Scientist: The target is shikimate kinase from Thermomicrobia, and the binder is an antibody Fv, a heavy chain (HC) paired with a light chain (LC). Here are both, numbered sequentially along each chain.

Target: MKIALVGGCGSGKTTIAAELKRAGHDAYIVGQEHSEVRTLWAVRSPEAVVYLHVTLDAVRERRGEHWPGWLYKKQQQRLKNAYEAADVLVNTAEQTVEESVEAILAMFPGDGDHESSAD

Starting Fv: VH: QVQLQQSGAEVMKPGASVKISCKGTGYSFSLYSIEWVKQRPGHGLERIGEINLYYDTTNYNEKFRGKATFTADKSSKTAYMQLSSLTSEDSAVYYCARPLTPLVKMAYWGQGTSVTVSS VL: DVLMTQTPLSLPVSLGDQASISCRSSQSLVDKDGIKLLEWYLQKPGQSPKLLIYKASNRFSGVPDRFSGSGSGTDFTLKISRVEAEDLGVYYCFQNRHEPFTFGGGTKLEIK

Predicted starting complex, target first:
């Protein structure tokens, strides 16, 4: 499934996308938080949109304690349309990467390559 | 598991106001809207509107503008609906509900709150 | 307001029967991306409504595969392949394409 991952800096987009690719999805990240194009997330016609929420505190924990509050707010504004169009909302501030991936895979199961053989 | 727990039944006089609560547990309360629905005996379901806790906005069906007012307290994970200037037409069961995603409005429902308006 | 018309209003069945419930809207419920913004709910006696089907054909978690939704545009159908006692109650369609978002009038599924 072609899945666009959208979220602010520090939301775990790259790591989550990698795990969804291992599960057989065409998962990719979108730099919507850096763009004034309101619907950048829609350009590649994704079959699903996953919104990754992150708090300022979590961003500071992951990207540095001096991460600017004004930048976080600006990114949240740029993400508004992606939130509204999302098929899955994930709170990465309250969940591990593994829990986030499990929530997404519960909605969009991968192919069959993870059936209890090694994992 | 997602749970929405509503306040108990209310018996009210015409002209009074009533405030119904809806406490959401088992999920990230501030990521989702709370939807409000009316059901009168012998009538179907009627959506009153929503409070979006992510953007702190409200949206009402125009029919209920001035009748219903939505508020919330994120720290107690509780949403409220106040009904003002009660009449016998406000006698109903009122439900709160949470979306599955922003495009699927009412996946999880409270148990309902009966409001009876009698002279 | 988008008018949602359900037929029949009452559907008496025997257990094990196939049931079919229709929902028609006064405007198309398909958005610019082809998403069908039509949901089905079941309210069993004495209970809150429960989501069955979203986006016209997707079963919600825990909904048995004997329930199926279909349709597009203004015409939508809910089918139950083999009615069980737990399926009895009132079925509502709901559109969230055009504000104000509206329910159909309901279809009561009952034992004949």

Where on the target does the Fv sit?

Colleague: On a helix and the strand and loops beside it. The helix offers Q76, K80, Y83 and E84; after it come A86, D87, L89 and N91, with Y51 and H53 on a neighboring strand. HC does most of the work. In CDR-H1, S28 H-bonds to N91 and E94, L31 packs against H53, L89 and N91, and Y32 covers L89. In CDR-H2, Y54 H-bonds to Y51, H53 and Q76, while Y55 lies on K80 and Y83. In CDR-H3, T101 meets D87, and P102 meets E84 and L89. LC adds a salt bridge from K55 to D87. Keep in mind that the structures and the changes in binding are all computed; none of this has been measured.

Scientist: Start with CDR-H1. If HC carried L31F+Y32D, would binding to the target get stronger?

Colleague: No, it is predicted to weaken, and by a lot. In the template, L31 packs on H53, L89 and N91 and its backbone H-bonds to Y83, while Y32 packs on L89. With both mutations the model settles on no reliable pose, so there are no new contacts to read. Losing the aromatic ring over L89 may be part of it, but this design can't separate the two mutations. The template is unchanged.

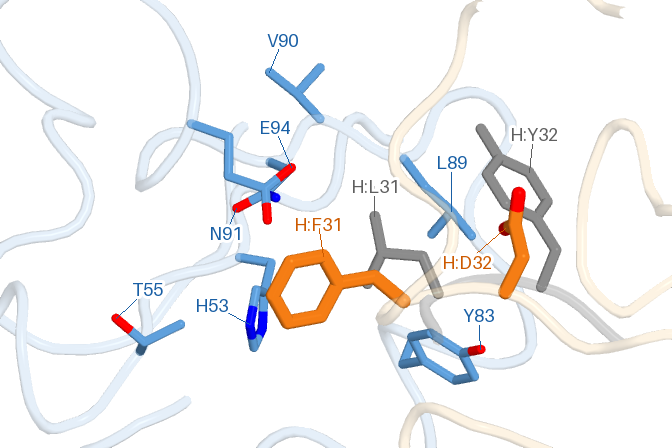
HC L31F+Y32D near H53, Y83, L89 and N91 of the target, with the old side chains gray, the new ones orange and the target's residues blue. Here and below, any dashes link polar atoms that lie close in one sampled model; the description keeps to bonds found in a majority of the models.

Scientist: Now CDR-H3. What's the effect of HC P102Q on binding?

Colleague: Positive, according to the prediction. P102 packs on E84 and L89; Q102 gives up L89 and packs on Y83 and E84 instead. Elsewhere, Y55 gains an H-bond to the backbone of Q76. A polar side chain probably suits the spot beside charged E84 better than proline does. Q102 joins the template.

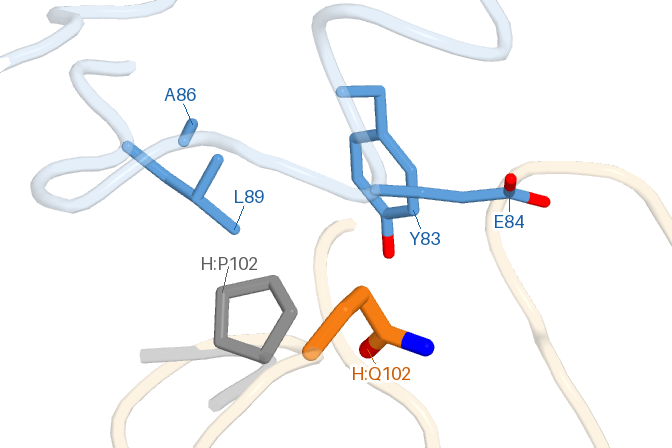
HC P102Q beside Y83, E84 and L89 of the target.

Scientist: Next, N52 in CDR-H2. Would HC N52F help or hurt the interaction?

Colleague: Hurt, and badly, in the prediction. N52 only grazes Y83, and F52 holds no lasting contact at all. The Fv also shifts on the target: S28 swaps its H-bonds to the N91 side chain and E94 for one to the N91 backbone, and Y54 no longer packs on Y51. The large ring may simply be too bulky here. N52 stays in the template.

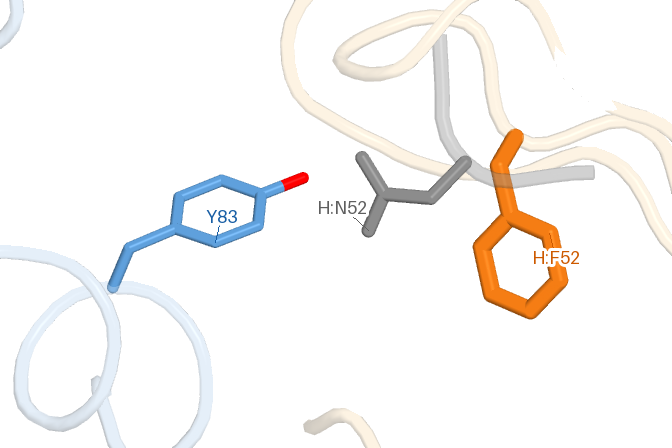
HC N52F beside Y83 of the target.

Scientist: Same position, smaller side chain. If HC carried N52V, would binding get stronger?

Colleague: Yes, it is expected to get stronger. The contacts don't explain why: V52 grazes Y83 just as N52 does, and S28 even loses its H-bond to E94. What can be said is that a compact, nonpolar side chain is tolerated where a big ring isn't. The template now carries V52 along with Q102.

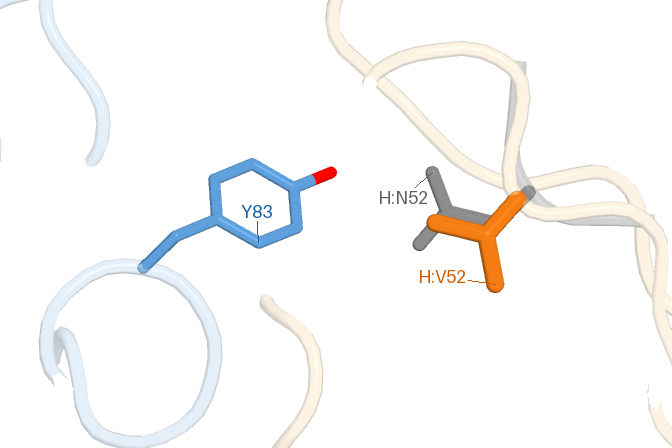
HC N52V beside Y83 of the target.

Scientist: Back to Y32, this time with a light-chain change. What's the effect of HC Y32Q + LC K55N?

Colleague: Negative, and strongly so by prediction. Y32 packs on L89, whereas Q32 makes only glancing contact with L89 and Y83. On LC, K55 forms a salt bridge with D87, and N55, which has no charge to offer, makes no stable contact. T101 also loses its H-bond to the A86 backbone. Either mutation could be responsible, so neither gets the blame alone. The template stays put.

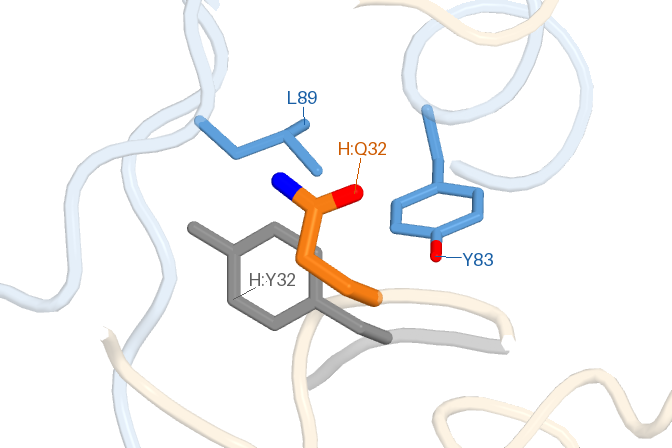
HC Y32Q beside Y83 and L89 of the target.

Scientist: Then take Y32 by itself. Would HC Y32V help or hurt?

Colleague: Hurt, again by a large predicted margin. V32 only brushes Y83 and L89. S28 loses its H-bond to N91, and Y55 loses both of its H-bonds to the helix backbone, at Q76 and K80. Since this is a single mutation, the loss belongs to position 32: valine is nonpolar, like much of the tyrosine, but it lacks the broad aromatic ring that covers L89. Y32 remains.

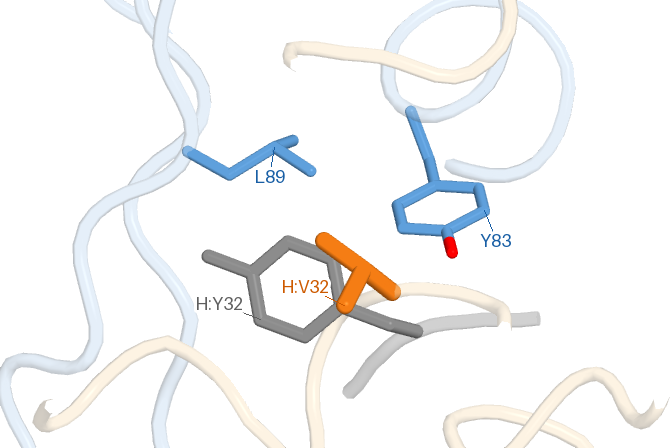
HC Y32V beside Y83 and L89 of the target.

Scientist: In CDR-H3, T101 sits near D87. If HC carried T101R, would binding get stronger?

Colleague: No, it is predicted to weaken. T101 H-bonds to the A86 backbone and packs on A86 and D87. R101 keeps all of that and adds an H-bond to the Y83 backbone and packing on L89. But the pose shifts, and S28 loses N91 while Y55 loses its H-bonds to the backbone of Q76 and K80. The longer side chain may gain locally at the expense of the rest of the interface. The template keeps T101.

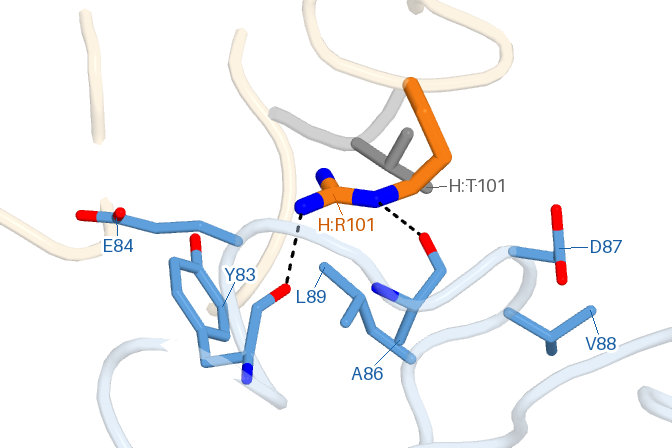
HC T101R among Y83, A86, D87 and L89 of the target.

Scientist: What's the effect of HC Y54F+T101S?

Colleague: Negative, in the model's view. Y54 H-bonds to Y51 and H53 and packs on both, plus Y83. F54, with no hydroxyl, loses those H-bonds and the packing on Y51. S101 keeps its H-bond to the A86 backbone but no longer packs on A86. Y55 loses its backbone H-bonds too. The two mutations can't be told apart here, and the template carries on as before.

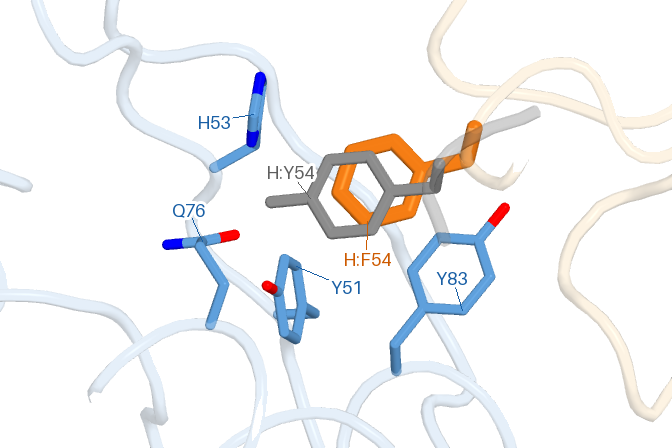
HC Y54F near Y51, H53, Q76 and Y83 of the target.

Scientist: Q102 is in the template now. Would HC Q102W help or hurt?

Colleague: Hurt, by prediction. W102 still packs on Y83 and E84, so the local contacts look the same. The pose moves, though: Y54 loses its H-bond to H53, Y55 loses the one to the Q76 backbone, and S28 trades the N91 side chain for the N91 backbone and Q95. Tryptophan's bulk is a likely cause. Q102 stays.

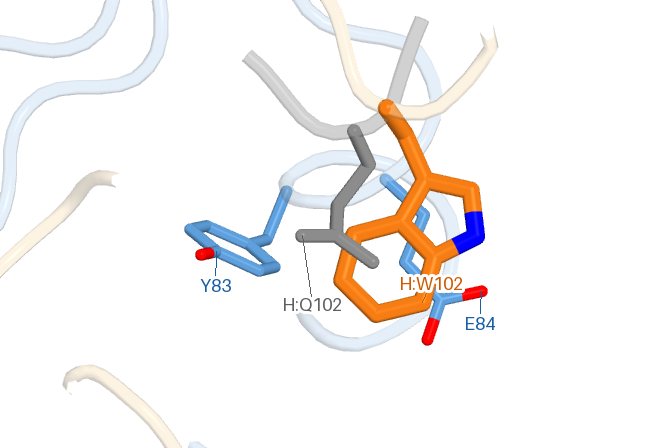
HC Q102W beside Y83 and E84 of the target.

Scientist: Y55 keeps coming up. If HC carried Y55R, would binding get stronger?

Colleague: No, a large loss is predicted. Y55 H-bonds to the backbone of Q76 and K80 and packs on K80 and Y83. With R55 the model finds no pose it can trust. Putting a positive charge next to K80, also positive, is a plausible reason. The template keeps Y55.

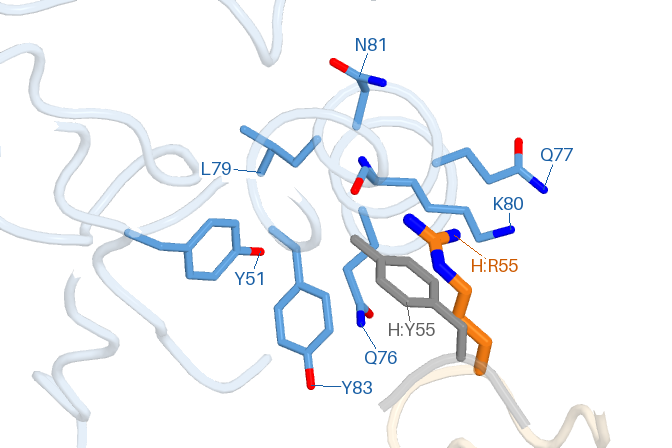
HC Y55R, laid onto the earlier design's pose, near Q76, K80 and Y83 of the target.

Scientist: What's the effect of HC S33D+Q102I?

Colleague: Negative, and heavily so in the prediction. S33, in CDR-H1, just grazes Y83, and Q102 packs on Y83 and E84. With both changed, no dependable pose emerges. Isoleucine gives up the polarity that seems to suit the place beside E84, but the new acid at 33 could matter as much. Neither is carried forward.

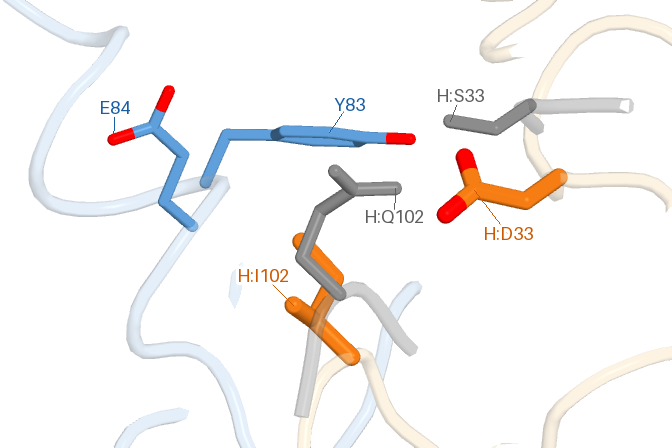
HC S33D+Q102I near Y83 and E84 of the target.

Scientist: Would HC Y54F+Q102P help or hurt?

Colleague: Hurt, the prediction says. F54 still packs on Y51, H53 and Y83 but has lost the H-bonds to Y51 and H53. P102 regains L89 while keeping Y83 and E84. Y32 even gains an H-bond to the L89 backbone, yet Y55 loses both of its own. The proline half undoes a mutation that was favorable by itself, which fits the result, though F54 may contribute. The template holds.

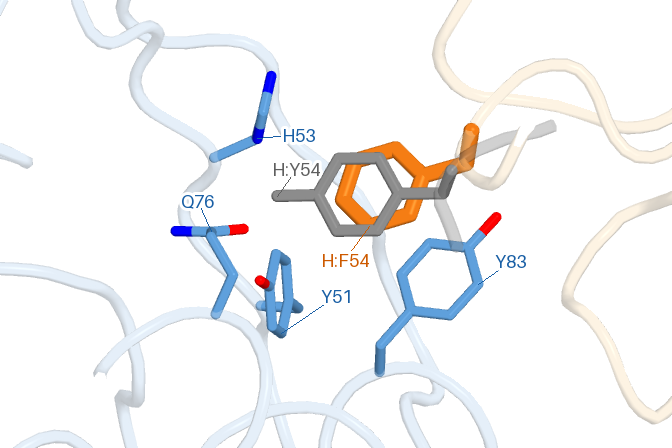
HC Y54F near Y51, H53, Q76 and Y83 of the target.

Scientist: If HC carried Y54L+L103R, would binding get stronger?

Colleague: Yes, it is predicted to get stronger. L54 drops the H-bonds to Y51 and H53 and the packing on H53, but still packs on Y51 and Y83, and its backbone H-bonds to Q76. L103 in CDR-H3 packs on A85; R103 keeps that, H-bonds to the A85 backbone and forms a salt bridge with D87. That pairing of opposite charges is the likeliest source of the gain, although neither mutation is tested alone. Both enter the template.

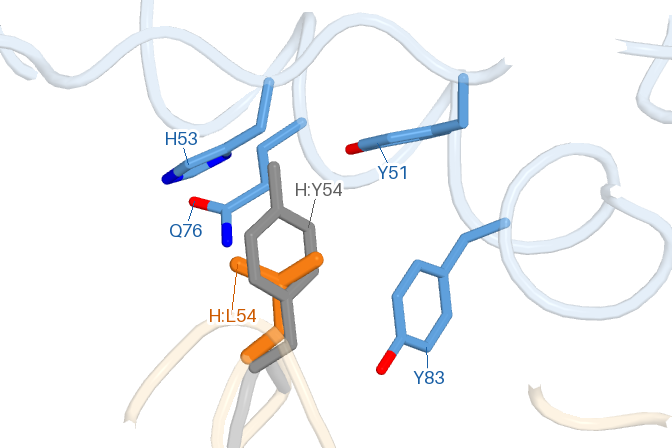
HC Y54L near Y51, H53, Q76 and Y83 of the target.

Scientist: And HC L31V+Y55H: what's the effect?

Colleague: Negative, with a large predicted loss. V31 keeps every contact L31 had. H55 still packs on K80 and Y83 but loses the packing on Q76 and Q77 and the H-bonds to the backbone of Q76 and K80. The contacts therefore point to position 55, where the smaller ring reaches less of the helix, but L31V can't be cleared. The template stands.

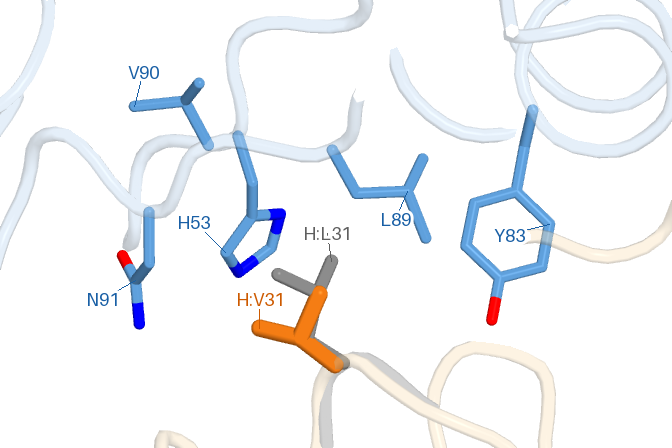
HC L31V near H53, Y83, L89 and N91 of the target.

Scientist: So where does that leave the Fv?

Colleague: The best design carries HC N52V, Y54L, P102Q and L103R, and its predicted binding is far stronger than the starting design's.

Final Fv: VH: QVQLQQSGAEVMKPGASVKISCKGTGYSFSLYSIEWVKQRPGHGLERIGEIVLLYDTTNYNEKFRGKATFTADKSSKTAYMQLSSLTSEDSAVYYCARPLTQRVKMAYWGQGTSVTVSS VL: DVLMTQTPLSLPVSLGDQASISCRSSQSLVDKDGIKLLEWYLQKPGQSPKLLIYKASNRFSGVPDRFSGSGSGTDFTLKISRVEAEDLGVYYCFQNRHEPFTFGGGTKLEIK

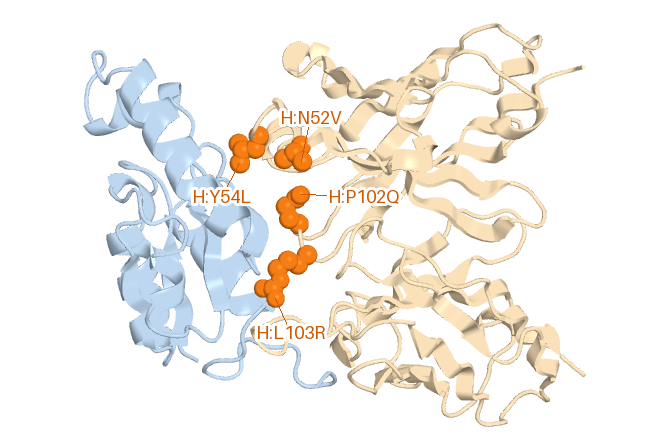
The whole final complex, with the target pale blue, the binder pale orange and the side chains that differ from the start shown as orange spheres.

Scientist: What does this target want from a binder, then?

Colleague: The predictions favor an aromatic anchor at each end of the site. HC Y32 should stay tyrosine over L89; valine alone is costly, and the designs with Q or D there fare no better. HC Y55 should stay tyrosine along the helix at Q76, K80 and Y83, since arginine fails there and histidine fails in company with L31V.

Around D87, they favor positive charge. R103 and LC K55 both pair with it, though each was changed only alongside another mutation. T101 is best left small, as arginine there disturbs contacts elsewhere.

At 102, beside Y83 and E84, polar glutamine beats proline and tryptophan, and isoleucine does badly alongside S33D. At 52, valine is favored and phenylalanine is to be avoided. Position 54 is less settled: leucine appears in a better design and phenylalanine in two worse ones, always with a partner. L31 is worth keeping, but neither of its replacements was tested alone.

The broader lesson is to look past the mutated residue. Several designs keep or even add local contacts, yet are predicted to bind worse as S28 or Y55 loses H-bonds elsewhere.